# A nanobody against a GntR-type protein, swap by swap

A lone histidine sits on a helix among aspartates, glutamates and leucines. It marks the site addressed here on the target, an HTH GntR-type domain-containing protein from Bacillota. The binder is a nanobody (VHH).

Target sequence: MQWKLTDDRPIWTQLTEQLTERIVSGVYPLGSRMPSVRDLAAQAGVNPNTMQRALAQLETDGLVATNRTAGRTVTENADAVEHVRLSLAEDKMELYVSGMATLGYTETQAAQMLLNRRKG

Starting nanobody: QVQLQESGGGLVQPGGSLRLSCAASGFPLSKGNLYWVRQAPEKGLEWVSTIMKRRGKKYYKDSVKGRFTVSRDNAKNTLYLQMNSLKPEDAAQYYCAARLFTGGVYFTYRGQGTQVTVSS

Predicted starting complex, target first:
């Protein structure tokens, strides 16, 4: 996975999302050691303080834990992964609904439009 | 102007119970994902529980499932953690935290904490 950062949203929120995706996909395996803050910041091309803020949110979310001897590790807790996944999905739904509202659609209309989508 | 204030900590014997409270001001709790995290001496923050803003789905660290119950009272703007069957390893400074997503931007808050001590 490559880092994909844009200037239309706070950088630390994008880092949080992309770190979460790496954990969920297994790029950072459950129970494994995380790369250091410095390595992550260098890889993403961001200030280490910004990466630290994203990692602190992952600790609060329960996706990573800090250990004196092992540094930061990825959780083995399935509920920690699930609640963060659901939170991000809810955020995407909120953005969709509010975006469609600016076009004059109600939430019900926006939902029906998604149901009406078809492949090919 | 957002404030989170924890209370209800104290000294309890193994097997005892405590109810922690987190009073919020400056935002309605219904607008945030709400967390309990804890920190023992010389350890990092450890996620304990989350209650989601939408539908109030609850998540727990494996070691506290069945013993701890997170809840909120939107009318009192207060988050709770009922802790039963307390063990020495539950002793920590407990913090409540909130994560709000508004207009595509995350706002995160954490209280000052309340101490839980478990000893015989």

Numbering runs sequentially along each chain, without an antibody scheme, and the histidine is the target's His83. Every swap is made in the binder, on the running best. Nothing here is measured: structures and outcomes alike are predictions.

## 1. Asn33 to Asp

With Asn33 changed to Asp in CDR1, the interface is predicted to become far weaker. The asparagine hydrogen-bonds to target Ser87, whereas the variant cannot be placed reliably on the target. A negative charge near target Glu90 is plausibly repelled. Asn33 stays.

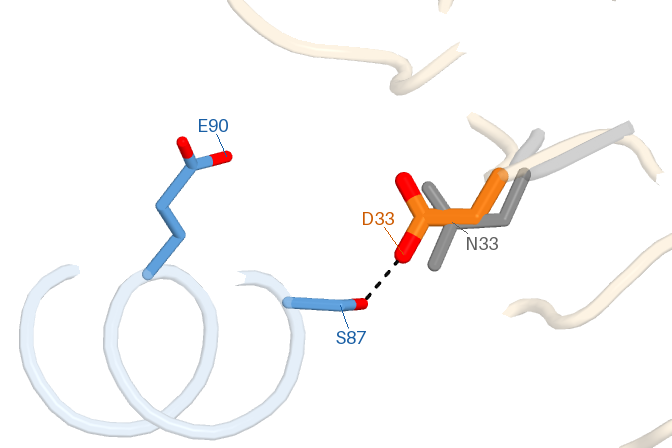
Asn33 to Asp, with the old side chain in gray, the new one in orange, and target Ser87 and Glu90 in blue. These views use one predicted model apiece and draw its polar contacts as dashes; a bond that most other predictions lack is treated as absent in the text.

## 2. Lys53 to Asn

If Lys53 in CDR2 becomes Asn, the complex is expected to be much less stable. The lysine forms a salt bridge with target Glu94, which a neutral amide cannot reproduce, and no dependable binding geometry emerges. This acidic stretch seems to need a positive partner, and Lys53 remains.

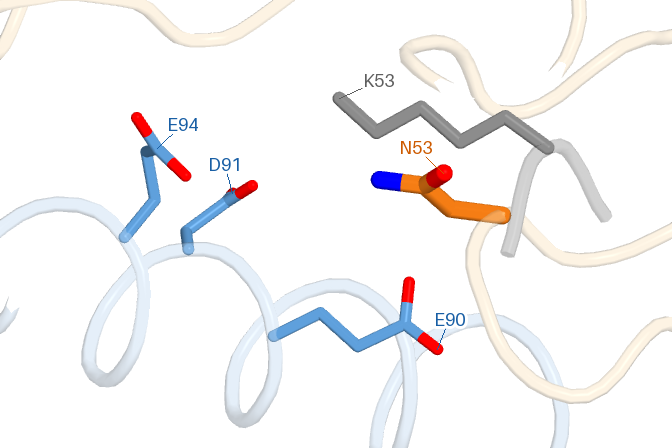
Lys53 to Asn beside target Glu90, Asp91 and Glu94.

## 3. Tyr59 to Arg

Tyr59 to Arg, in CDR2, probably makes a far worse binder. The ring lies against target Asp79, Glu82 and His83, while the variant's placement is uncertain. Despite the nearby acids, a flat packing surface appears to matter more here than charge. The swap is dropped.

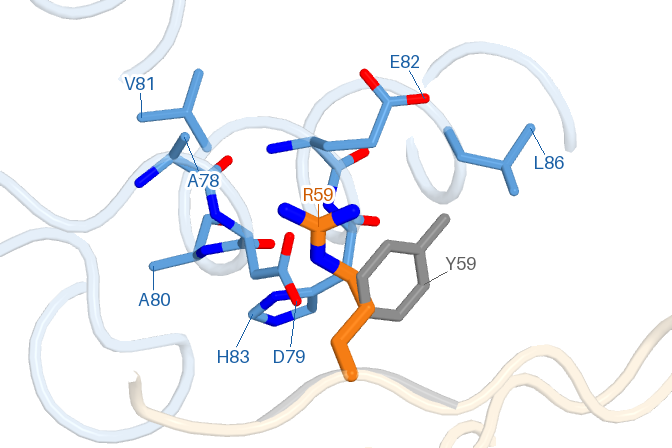
Tyr59 to Arg, laid onto the earlier design's pose, near target Asp79, Glu82, His83 and Leu86.

## 4. Phe101 to Lys

For the Phe101 to Lys variant, in CDR3, computed binding is weaker than that of the running best. Phenylalanine rests on target Asp91 and Leu95, but lysine finds no lasting partner. Among other shifts, binder Arg99 moves its salt bridge from target Asp61 to Asp91. Lost nonpolar packing is a likely cost, and Phe101 is retained.

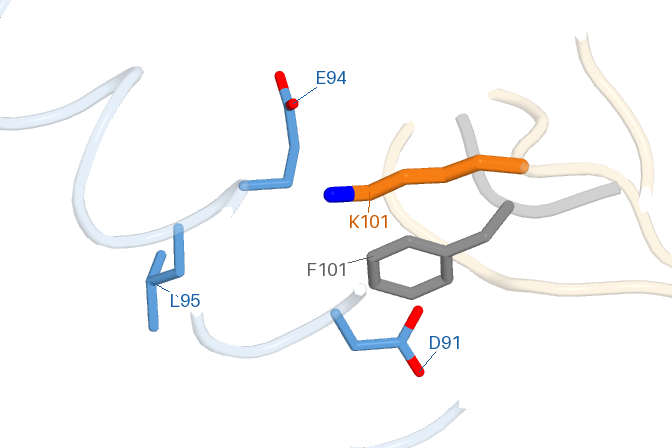
Phe101 to Lys with target Asp91, Glu94 and Leu95.

## 5. Arg99 to Glu and Phe101 to Leu

When Arg99 to Glu and Phe101 to Leu are applied together in CDR3, modelled binding weakens sharply. Arginine touches target Gln57 and pairs with Asp61, and phenylalanine covers target Asp91 and Leu95. The variant has no trustworthy pose. Charge reversal beside the target's Asp61 is a reasonable suspect, but the two effects cannot be separated. Neither swap is kept.

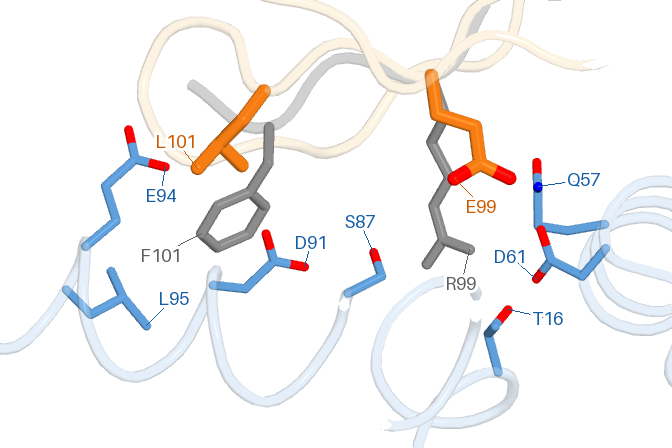
Arg99 to Glu and Phe101 to Leu, laid onto the earlier pose, with target Gln57, Asp61, Asp91 and Leu95.

## 6. Val105 to Ile

Val105 to Ile in CDR3 produces tighter predicted binding than the running best. Valine touches target Pro10, whereas isoleucine holds no consistent contact in this model, and binder Thr50 loses its hydrogen bond to target His83. The contacts do not explain the gain. Ile105 is carried forward.

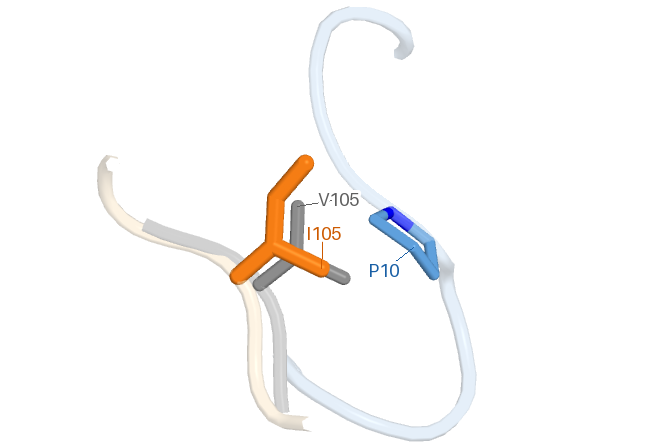
Val105 to Ile near target Pro10.

## 7. Arg54 to Lys

Under Arg54 to Lys in CDR2, the interface is predicted to weaken. In the running best, arginine lies along target Glu90 and forms a salt bridge with Glu94. Lysine only grazes the former, although binder Thr50 regains its hydrogen bond. Since the charge is unchanged, arginine's reach and broad tip probably matter. Arg54 stays.

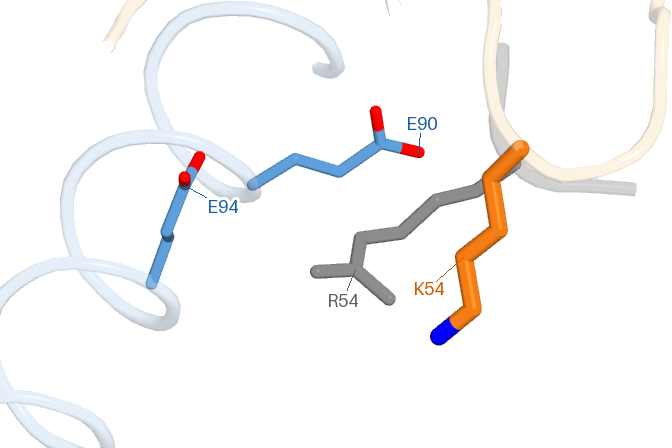
Arg54 to Lys with target Glu90 and Glu94.

## 8. Tyr59 to Arg and Phe101 to Asn

Assuming the binder acquires both Tyr59 to Arg and Phe101 to Asn, the complex is expected to be far less stable. One ring is removed from target Asp79, Glu82 and His83, the other from target Asp91 and Leu95, and no convincing arrangement remains. Arg59 already fares badly alone, so little can be concluded about Asn101. Both are discarded.

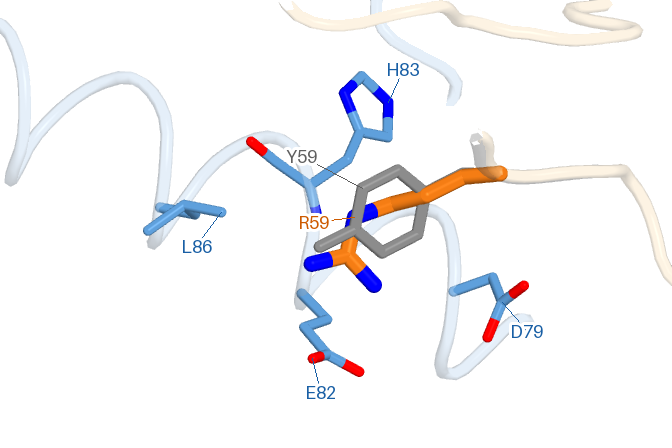
Tyr59 to Arg, laid onto the earlier pose, beside target Asp79, Glu82, His83 and Leu86.

## 9. Tyr35 to Trp

Tyr35 to Trp, in CDR1, is predicted to give a much worse binder. Tyrosine fits against target Thr60, Asp61 and His83 and hydrogen-bonds to the aspartate. With tryptophan, the nanobody cannot be positioned with confidence, perhaps because the double ring is too bulky. The running best is unchanged.

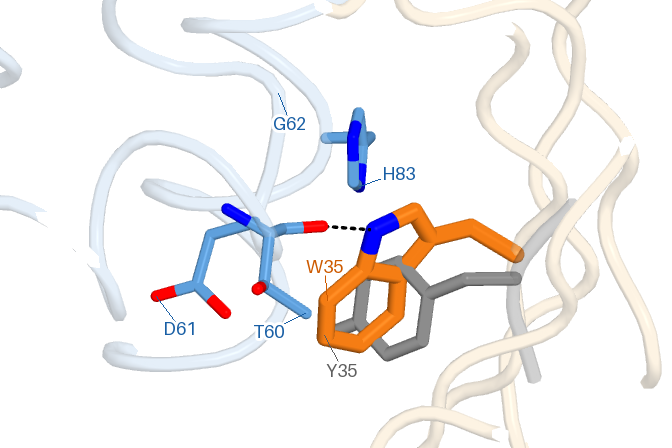
Tyr35 to Trp among target Thr60, Asp61, Gly62 and His83.

## 10. Tyr35 to Leu and Tyr59 to Phe

For the variant combining Tyr35 to Leu with Tyr59 to Phe, computed binding is stronger than that of the running best. Leucine still meets target Asp61 and His83, giving up the hydrogen bond and the contact with target Thr60. Phenylalanine keeps the old ring's partners and adds target Leu86.

Among the surrounding changes, binder Thr50 again hydrogen-bonds to target His83, and binder Tyr106 gains a backbone hydrogen bond with target Gln57. Less polar neighbours may suit the histidine's surroundings, though this trial cannot apportion the credit. Both swaps are carried forward.

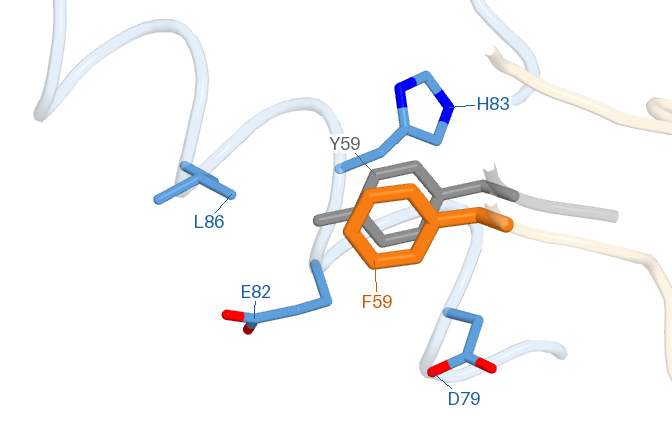
Tyr59 to Phe with target Asp79, Glu82, His83 and Leu86.

## 11. Phe59 to Tyr

When Phe59 to Tyr is applied, the hold on the target is expected to weaken. Both rings touch the same four target residues, but other contacts shift: some are gained, while binder Lys53 loses its salt bridge, now with target Asp91. Because Leu35 is constant, the result isolates the added hydroxyl, which may be shielded from water without gaining a partner. Phe59 stays.

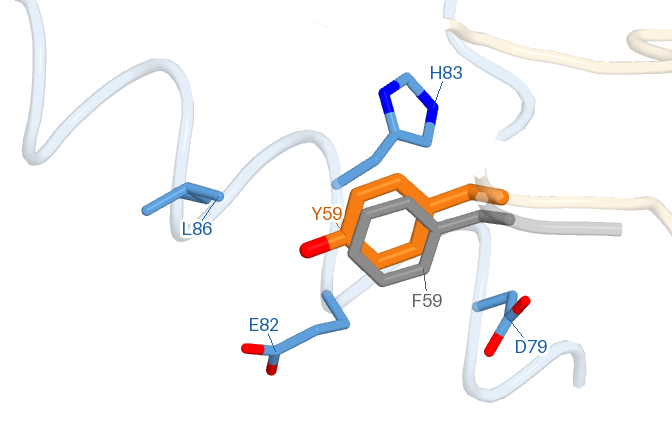
Phe59 to Tyr beside target Asp79, Glu82, His83 and Leu86.

## 12. Phe107 to Ile

Phe107 to Ile in CDR3, compared with the running best, produces tighter modelled binding. The ring leans on target Trp12, while isoleucine only brushes target Trp12 and Gln57. This reduced contact offers no clear reason for the improvement. Ile107 joins the running best.

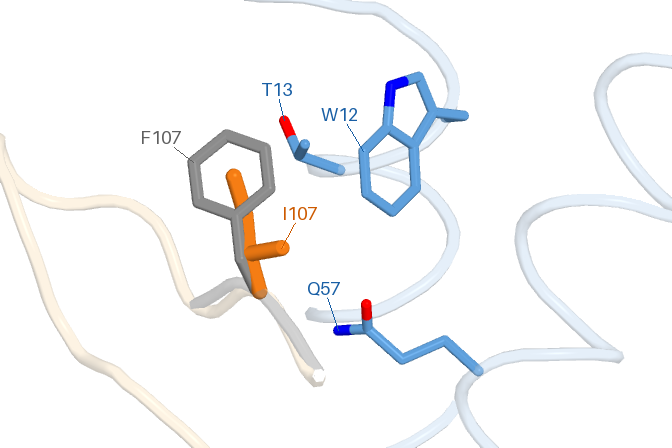
Phe107 to Ile near target Trp12, Thr13 and Gln57.

## 13. Phe59 to Tyr, with Ile107 present

Under Phe59 to Tyr in this new background, the interface is predicted to become far weaker. Tyrosine keeps target Asp79, Glu82 and His83 but loses Leu86, consistent with a preference for a wholly nonpolar ring. Phe59 is retained.

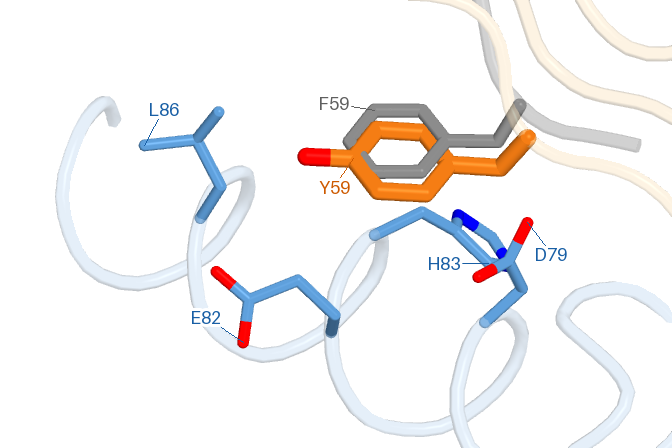
Phe59 to Tyr with target Asp79, Glu82, His83 and Leu86.

## 14. Thr50 to Val

If Thr50 in CDR2 becomes Val, the complex is expected to be about as stable as before. The similarly shaped valine still sits against target His83 but cannot hydrogen-bond to it, and binder Arg54 gains a salt bridge with target Asp91. The hydrogen bond may be worth little, or its loss may be offset. Thr50 remains.

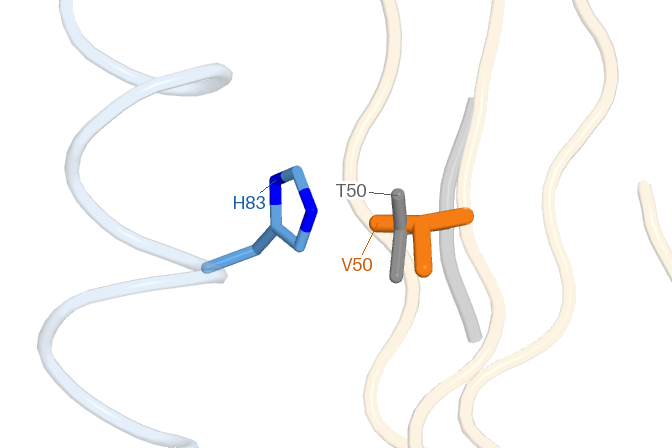
Thr50 to Val beside target His83.

## 15. Phe59 to His

Phe59 to His probably makes a far worse binder. Of the phenyl ring's four partners, only target His83 remains, and new contacts from binder Tyr106 and Thr108 do not make up the difference. Aromatic character alone seems insufficient when the ring is smaller and more polar. The swap is dropped.

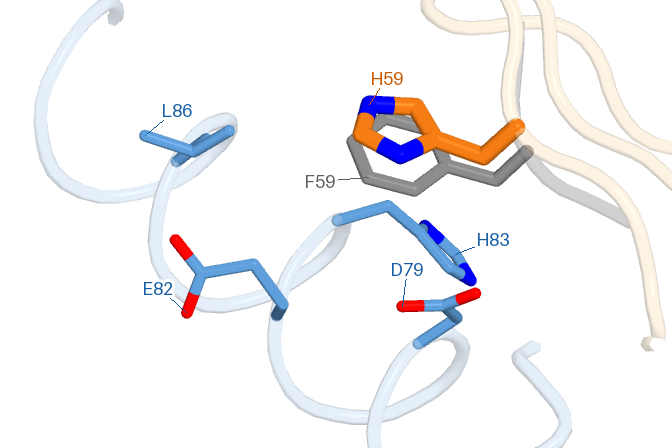
Phe59 to His near target Asp79, Glu82, His83 and Leu86.

## 16. Leu35 to Tyr

For the Leu35 to Tyr variant, computed binding is much weaker than that of the running best. Tyrosine touches target Asp61 and His83, as leucine does, without recovering its original hydrogen bond. Binder Phe59 loses target Asp79, and binder Tyr106 loses its backbone bond with target Gln57. Together with the tryptophan result, this suggests that bulk here disturbs the neighbouring fit. Leu35 stays.

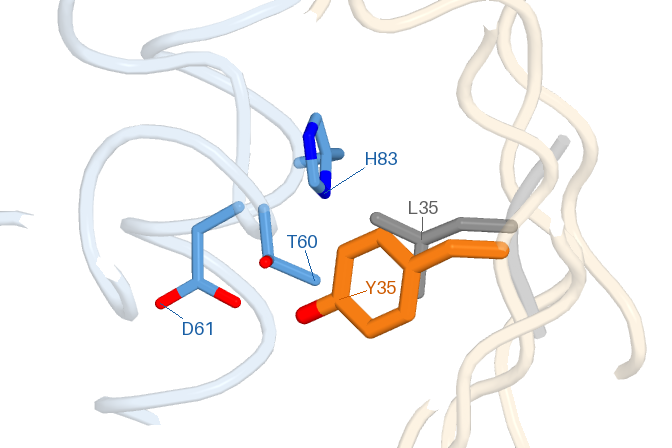
Leu35 to Tyr with target Thr60, Asp61 and His83.

## 17. Lys53 to Arg and Phe59 to Tyr

When Lys53 to Arg and Phe59 to Tyr are applied together, predicted binding weakens greatly. Arginine pairs with target Glu90 as well as Asp91, and tyrosine keeps the ring's four partners, but binder Tyr106 and Thr108 each lose an interaction with target Gln57. Tyr59 alone causes a large drop in this background, so Arg53 cannot be judged separately. Neither is adopted.

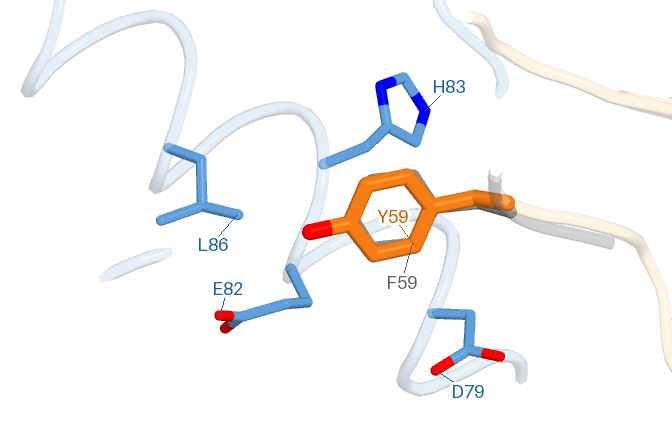
Phe59 to Tyr among target Asp79, Glu82, His83 and Leu86.

## What the target wants from a binder

The best design overall carries Tyr35 to Leu, Tyr59 to Phe, Val105 to Ile and Phe107 to Ile. It is predicted to bind far better than the starting nanobody, through a confidently modelled interface.

Final nanobody: QVQLQESGGGLVQPGGSLRLSCAASGFPLSKGNLLWVRQAPEKGLEWVSTIMKRRGKKFYKDSVKGRFTVSRDNAKNTLYLQMNSLKPEDAAQYYCAARLFTGGIYITYRGQGTQVTVSS

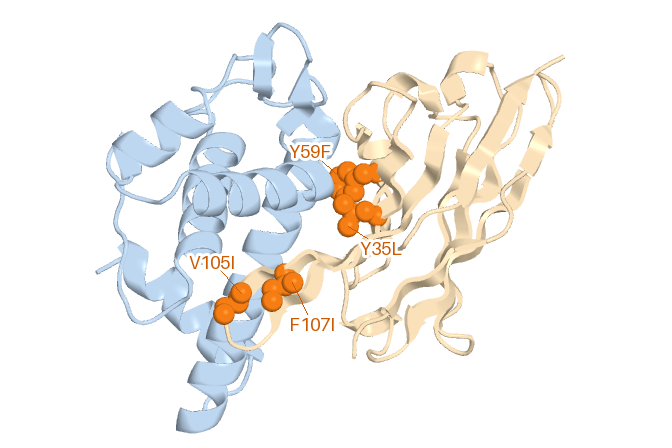
The whole final complex, with the target in pale blue, the binder in pale orange, and the side chains that differ from the start as orange spheres.

Around target His83, the predictions favor nonpolar side chains of matched size: leucine at binder position 35 and phenylalanine at 59. Binder Trp47 and Met52 also line this patch but are untested, and position 50 accepts threonine or valine. In CDR3, the predictions favor Phe101 against target Leu95, and isoleucine at 105 and 107 for reasons the contacts leave open.

Toward the target's acids, the favored design presents positive charges: binder Lys53, Arg54 and Arg99 pair with target Asp91, Glu94 and Asp61, respectively. A neutral Asn33 on the binder supplies the hydrogen bond to target Ser87.

The predictions argue against an acid at binder position 33, large rings at 35, loss of charge at 53, the shorter lysine at 54, and polar or charged side chains at 59. Acidic as this site is, they do not favor trading the packed ring at 59 or 101 for another positive charge.